# Design review: an antibody Fv against Bacteriocin-protection, YdeI or OmpD-Associated

The target is Bacteriocin-protection, YdeI or OmpD-Associated.

Target sequence: MPDDIRKALKDRGLYGKYEERPPYQQNDYIGWIDQAKREGTRDKRIRHMLDELEAGGLYMKTRWTG

Starting Fv: VH: QVQLQQPGAELVKPGASVKLSCKASGYTFTPGRYHWVKQRPGRGLEWIGRILESVGWTKYNEKFKSKATLTVDKPSSTAYMQLSSLTSEDSAVYYCARNPPDDPDLGAYWGQGTTVTVSS VL: QAVVTQESALTTSPGETVTLTCRSSTGFSKKGHVANWVQEKPDHLFTGLIGGTSKRAPGVPARFSGSLIGNKAALTITGAQTEDEAIYFCALEYNLTWVFGGGTKLTVL

Every structure and effect described here comes from a computational prediction, and none from a binding experiment.

## CDR-H2 and its neighbours

The first candidate makes H:S54Y in the starting Fv, which serves as the template until a better design replaces it. (H: and L: mark the binder's heavy and light chains, each numbered sequentially; target residues have no prefix.) H:Ser54 hydrogen-bonds to Thr62 and the backbone of Met60. The candidate is predicted to bind far worse. No reliable pose emerges, so it is only an inference that the ring is too bulky for a site suited to a small hydroxyl.

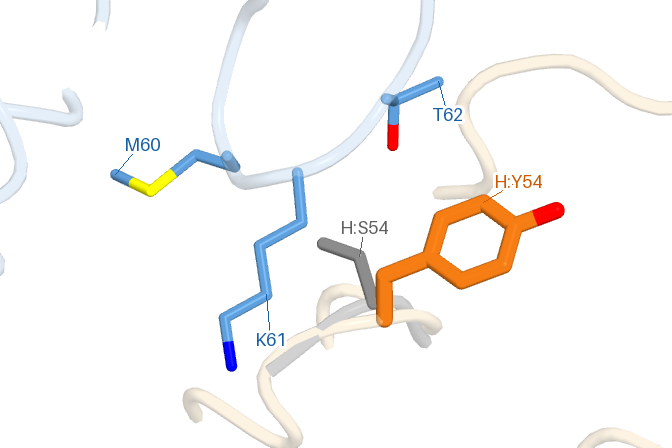
H:S54Y beside Met60, Lys61 and Thr62, with the old side chain in gray, the new one in orange and target residues in blue. These views use one predicted model apiece and draw its polar contacts as dashes; the text goes by what most predictions agree on, which may be fewer bonds.

Next door, H:V55Y replaces a valine that rests against Met60 and Lys61. This mutation is expected to reduce affinity sharply. The complex again cannot be placed with confidence; perhaps this target loop accommodates a compact hydrophobic group more easily than a long aromatic one.

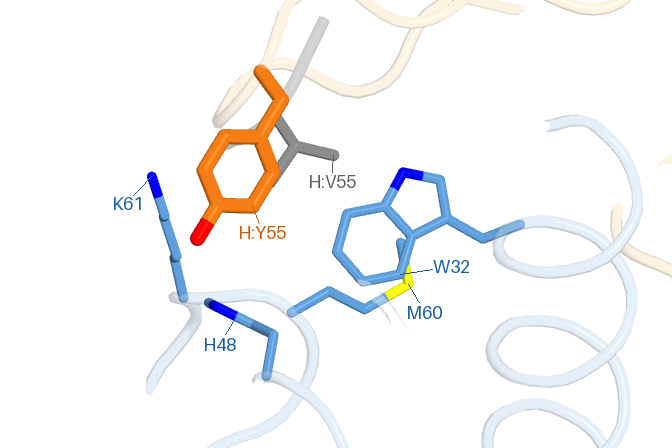
H:V55Y laid onto the template's pose, near Trp32, His48, Met60 and Lys61.

H:W57F + H:D105V + L:L96N alters three loops. H:Trp57 lies across Asp28, Gly31, Trp32, Gln35 and Met60 and hydrogen-bonds to Gln35, H:Asp105 touches Tyr24, and L:Leu96 meets Asn27 and Gly31. Predicted affinity is essentially unchanged, and the template stays. H:Phe57 covers the same helix but gives up Met60 and the hydrogen bond, H:Val105 has no lasting contact, and L:Asn96 touches Asn27 and bonds to Asp28. Elsewhere, H:Val55 gains Trp32, while H:Arg33 loses its salt bridge to Asp28 and H:Ser54 its bond to Thr62. Gains and losses may cancel.

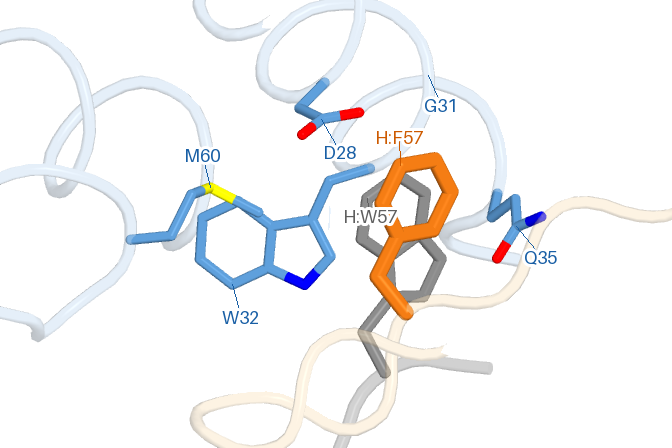
H:W57F with Asp28, Gly31, Trp32, Gln35 and Met60.

## The heavy chain around Tyr24, Asp28 and Tyr59

In CDR-H3, H:P101M replaces a proline that only grazes Thr62. The candidate is predicted to bind better and becomes the template. The methionine settles against Tyr59 and Thr62, and H:Pro31 also meets Thr62, although L:Leu96 leaves Gly31. A longer, flexible hydrophobic side chain probably covers surface that proline cannot reach.

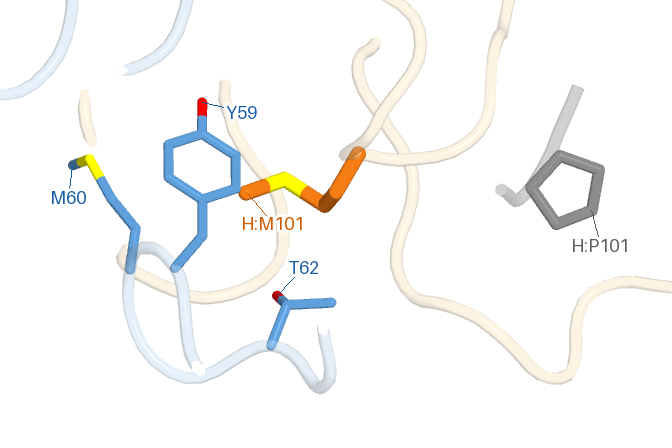
H:P101M near Tyr59, Met60 and Thr62, with the old binder laid onto the new pose.

H:R33K changes the CDR-H1 arginine that forms a salt bridge with Asp28 and a hydrogen bond with Tyr59. The swap is expected to reduce affinity. Here the lysine makes neither interaction and merely brushes Tyr24. Charge alone seems insufficient: arginine's broad guanidinium group may span these partners more dependably than a single amine.

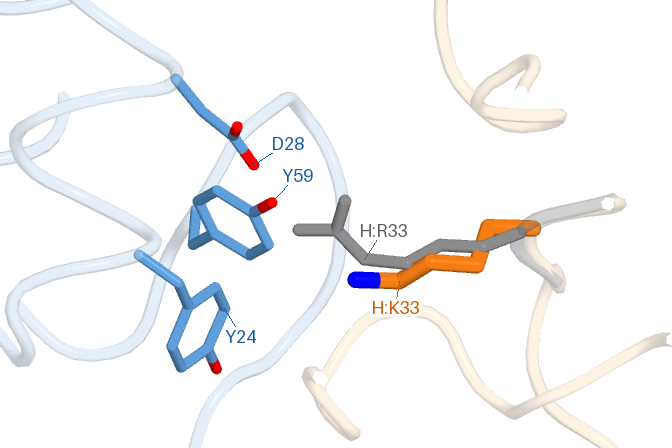
H:R33K with Tyr24, Asp28 and Tyr59.

H:R33Y puts an aromatic ring in place of the same link to Asp28 and Tyr59. This candidate is predicted to bind far worse. Yet the tyrosine hydrogen-bonds to both and leans on Tyr24, the H:Met101 backbone bonds to Tyr24, and L:Asn95 touches and bonds to Asn27. These neutral contacts apparently cannot replace the charge pair with Asp28.

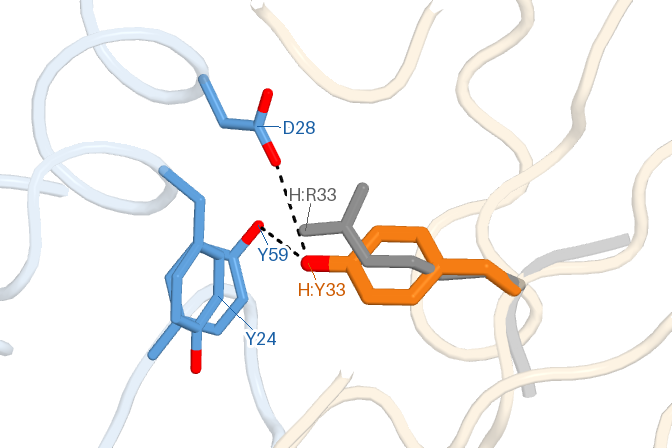
H:R33Y with Tyr24, Asp28 and Tyr59.

Asp28 also pairs with an arginine in CDR-H2, which H:R50H replaces. The mutation is expected to reduce affinity greatly. Histidine keeps no steady hold on the target, probably because it is too short, and too seldom charged, to sustain the salt bridge.

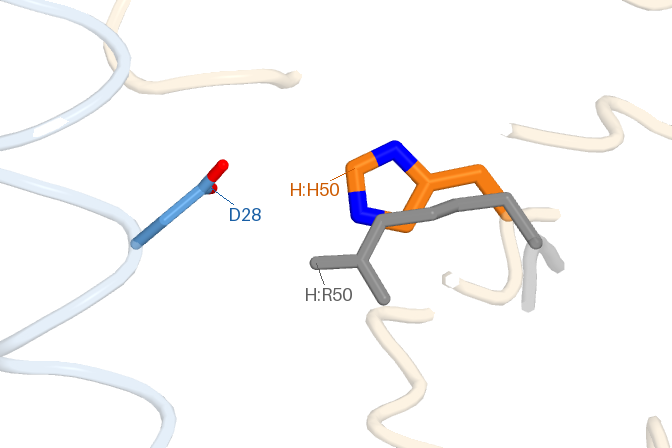
H:R50H with Asp28.

In H:P31Q + H:R33K + H:T58L, the outgoing proline touches Thr62, the arginine holds Asp28 and Tyr59, and the threonine bonds to Gln35 through its backbone. The combination is predicted to bind much worse. H:Gln31 scarcely reaches Thr62, but H:Leu58 retains the backbone bond, and this time H:Lys33 keeps the arginine's interactions. The contacts do not explain so large a loss, and it cannot be assigned to one mutation.

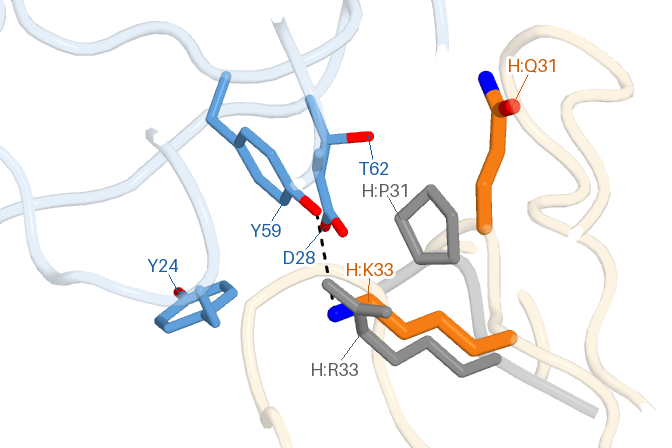
H:P31Q + H:R33K with Tyr24, Asp28, Tyr59 and Thr62.

H:D102G removes the side chain of a CDR-H3 residue whose backbone hydrogen-bonds to Tyr24. The candidate is predicted to bind worse. That bond survives, so the contacts offer no reason; glycine may make the loop too mobile.

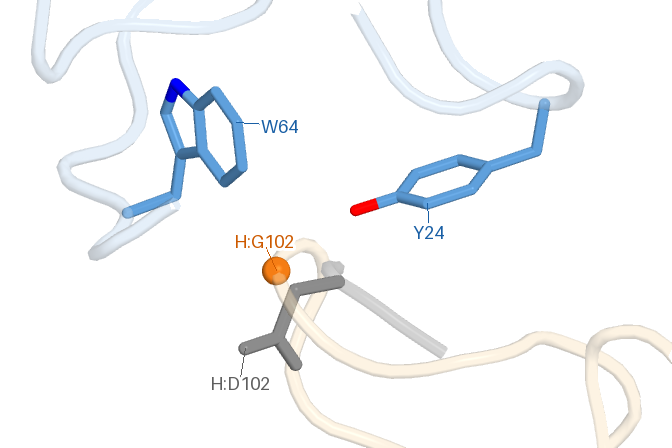
H:D102G near Tyr24 and Trp64.

H:R33W returns to the arginine that joins Asp28 and Tyr59. It is expected to reduce affinity severely, and the model finds no trustworthy pose. A rigid, uncharged indole cannot form the salt bridge and may also crowd the site.

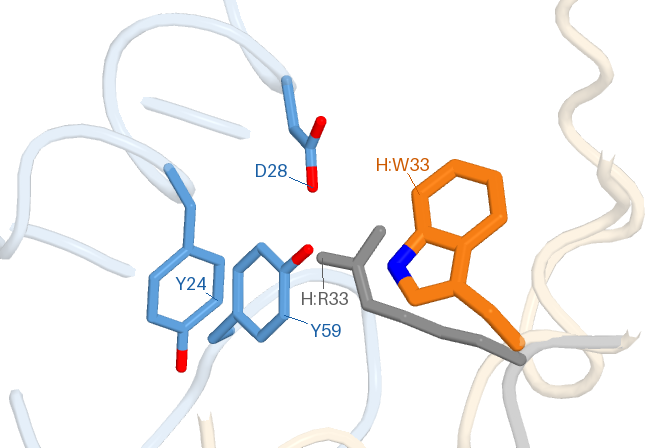
H:R33W laid onto the template's pose, with Tyr24, Asp28 and Tyr59.

## The light-chain loops and their heavy-chain partners

L:G32N adds a side chain at a CDR-L1 position with no persistent target contact. The mutation is expected to enhance affinity and joins H:P101M in the template. The asparagine makes no persistent contact either, leaving the gain unexplained. One possibility is that replacing glycine steadies the loop.

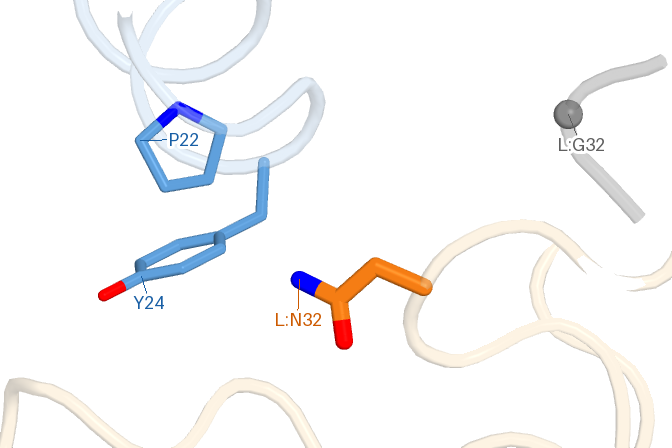
L:G32N near Pro22 and Tyr24, with the old binder laid onto the new pose.

H:L52Q + H:M101S + L:L96Y replaces residues that lie against Met60, against Tyr59 and Thr62, and against Asn27, respectively. The candidate is predicted to bind far worse, with no dependable pose. Making the heavy-chain positions polar may undo their hydrophobic packing, and the tyrosine may crowd the helix, but these effects cannot be separated.

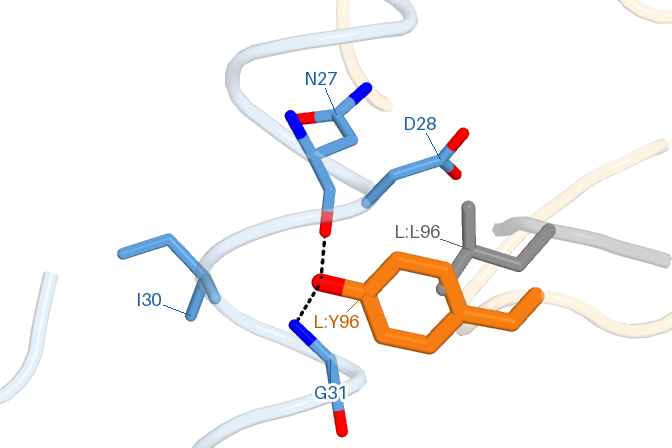
L:L96Y with Asn27, Asp28, Ile30 and Gly31.

H:R33L + H:D102I + L:H33V changes the partner of Asp28 and Tyr59, the residue whose backbone bonds to Tyr24, and a histidine with no stable contact. Together they are expected to reduce affinity greatly. The binding geometry is uncertain. Losing the arginine is a plausible cause, given the single mutations there, though the others may contribute.

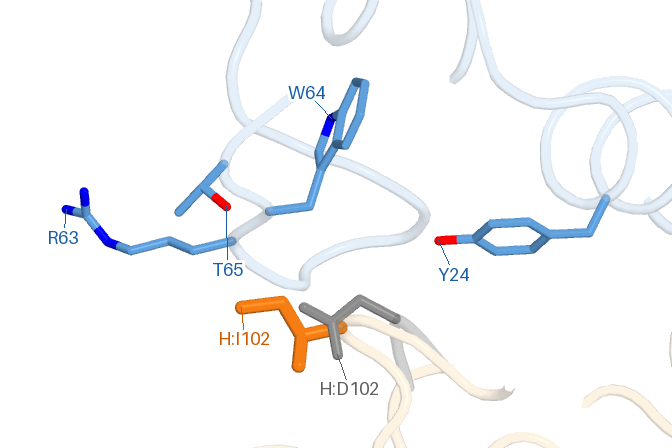
H:D102I laid onto the template's pose, near Tyr24, Arg63, Trp64 and Thr65.

H:R33G + H:S54N + L:L96I alters that arginine again, along with the serine, which now touches Lys61 and bonds to the Met60 backbone, and the leucine on Asn27. This candidate is predicted to bind much worse. H:Gly33 has no lasting contact, H:Asn54 bonds to Thr62 instead, and L:Ile96 only skims Asn27, Asp28 and Gly31. L:Lys31 gains Pro23, but H:Leu52 loses Met60. A looser grip on both Asp28 and Met60 is the likely cost.

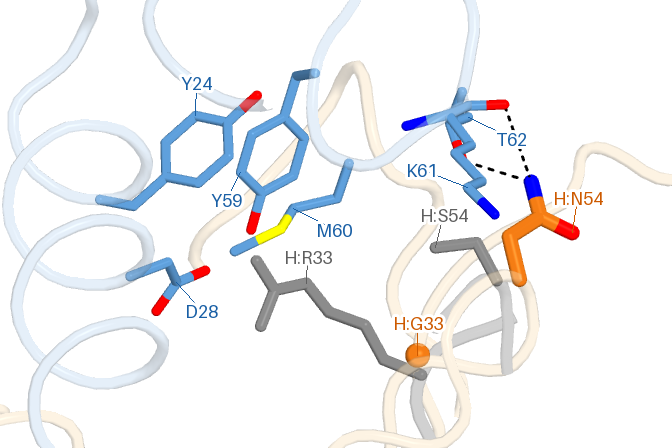
H:R33G + H:S54N with Tyr24, Asp28, Tyr59, Met60, Lys61 and Thr62.

## CDR-H3, the Met60 loop and the Asp28 helix

H:P100D replaces a CDR-H3 proline that makes no regular contact with the target. The mutation is expected to reduce affinity sharply, and no convincing pose is found. Direct contacts cannot account for this. Proline may set the loop's shape, or a negative charge may be unwelcome in an already acidic loop.

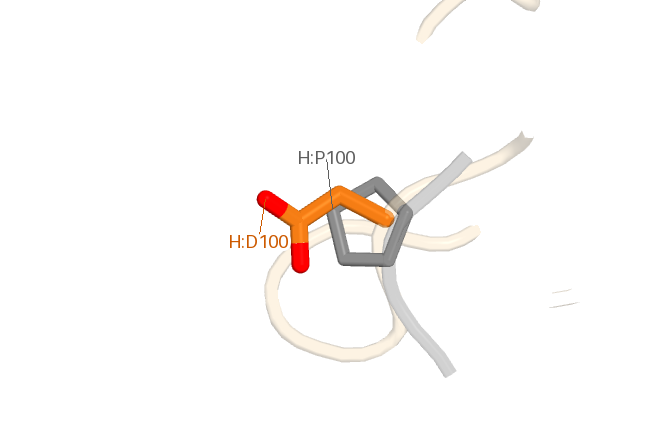
H:P100D laid onto the template's pose, with no target residue close enough to draw.

H:S54H exchanges the serine that touches Lys61 and bonds to the Met60 backbone. The candidate is predicted to bind far worse. Histidine still meets Lys61 but loses the hydrogen bond. Taken with the tyrosine and asparagine variants, this suggests that the site favors a small side chain able to bond to the target backbone at close range.

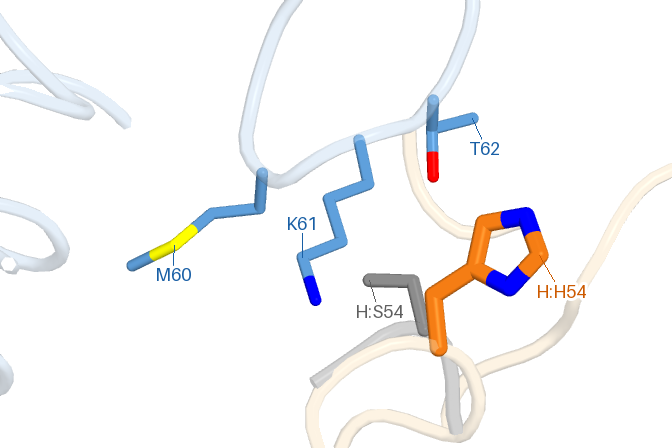
H:S54H with Met60, Lys61 and Thr62.

In H:D102S + H:D105V + L:L96N, the first aspartate bonds to Tyr24 through its backbone, the second no longer has a steady contact, and the leucine rests on Asn27. The set is expected to enhance affinity, and all three mutations enter the template. H:Ser102 keeps the backbone bond, while H:Val105 has no lasting contact. L:Asn96 hydrogen-bonds to Asp28 and the Asn27 backbone, and L:Lys31 now touches Pro23 and bonds to Asn27 through its own backbone. An amide may suit this polar stretch, and shedding negative charge may ease the approach to Asp28. No mutation is isolated, however, and H:D105V + L:L96N brings no net gain in the earlier candidate with H:W57F.

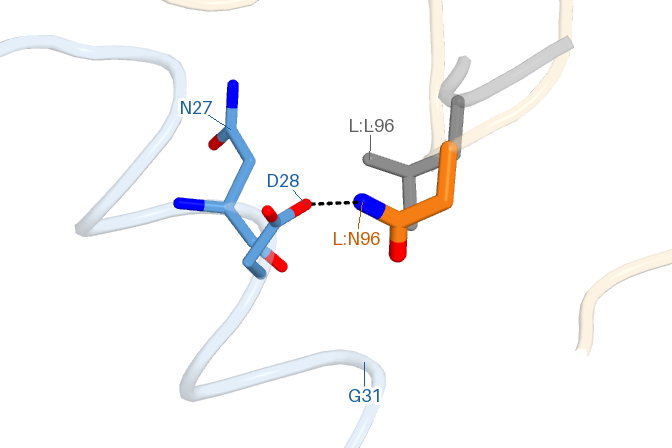
L:L96N with Asn27, Asp28 and Gly31.

H:W57L shrinks the tryptophan that spans Asp28, Gly31, Trp32, Gln35 and Met60 and hydrogen-bonds to Gln35. The candidate is predicted to bind far worse. Leucine keeps the helix contacts but loses Met60 and the hydrogen bond. H:Leu52 and H:Val55 also leave Met60, and L:Lys31 leaves Pro23. In exchange, H:Arg33 meets Tyr24, H:Leu52 meets Asp28, and H:Arg50 regains a salt bridge to Asp28 that the template has lost. Phenylalanine gives up the same direct contacts in a candidate with no net change, so a flat aromatic face may be what matters, perhaps by keeping its neighbours seated on Met60.

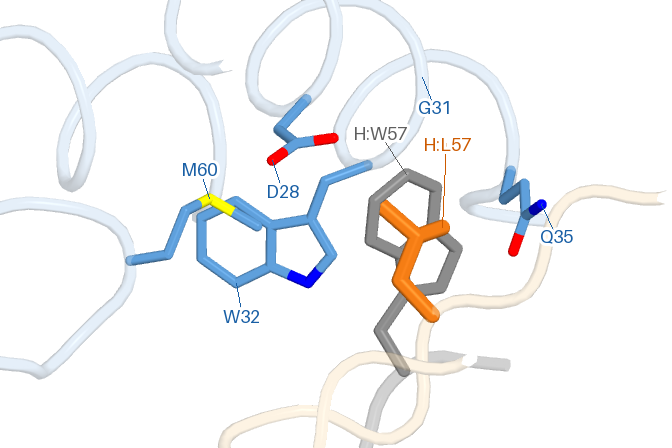
H:W57L with Asp28, Gly31, Trp32, Gln35 and Met60.

## The whole interface

The best design carries H:P101M + H:D102S + H:D105V + L:G32N + L:L96N. It is predicted to bind far better than the starting Fv, and its interface is modelled with confidence.

Final Fv: VH: QVQLQQPGAELVKPGASVKLSCKASGYTFTPGRYHWVKQRPGRGLEWIGRILESVGWTKYNEKFKSKATLTVDKPSSTAYMQLSSLTSEDSAVYYCARNPMSDPVLGAYWGQGTTVTVSS VL: QAVVTQESALTTSPGETVTLTCRSSTGFSKKNHVANWVQEKPDHLFTGLIGGTSKRAPGVPARFSGSLIGNKAALTITGAQTEDEAIYFCALEYNNTWVFGGGTKLTVL

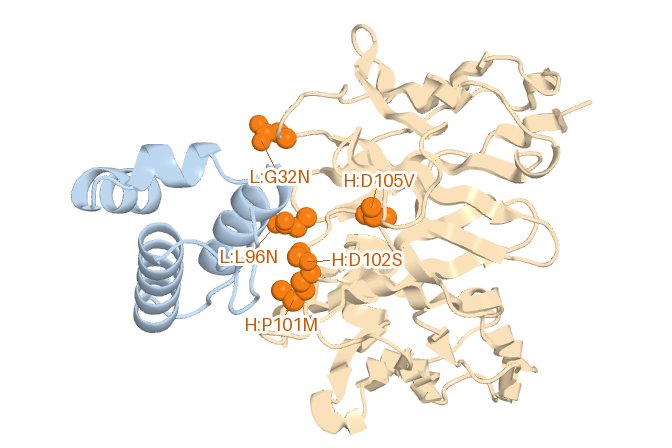
The final complex, with the target in pale blue, the binder in pale orange and side chains that differ from the start as orange spheres.

The predictions favor a binder that holds both the helical surface from Pro23 to Gln35 and the loop from Tyr59 to Thr62. H:Arg33 links these regions through Asp28 and Tyr59, and even lysine is a poorer substitute. H:Trp57 links them with a broad aromatic face; phenylalanine appears tolerable, but is seen only in combination. H:Arg50 is preferred to histidine, although its salt bridge is absent from the final model.

Along the target loop, the predictions favor small, polar H:Ser54, compact hydrophobic residues at H:Val55 and probably H:Leu52, and the longer reach of H:Met101. Near Tyr24 and Asn27, they favor H:Ser102, H:Val105 and hydrogen-bonding L:Asn96 as a set. H:Pro100 and L:Asn32 are preferred despite lacking steady contacts, possibly for loop shape.

The changes to avoid, on these predictions, are replacing either arginine, putting rings in place of H:Ser54 or H:Val55, trimming H:Trp57 to leucine, and introducing H:Asp100 or H:Gly102 into CDR-H3.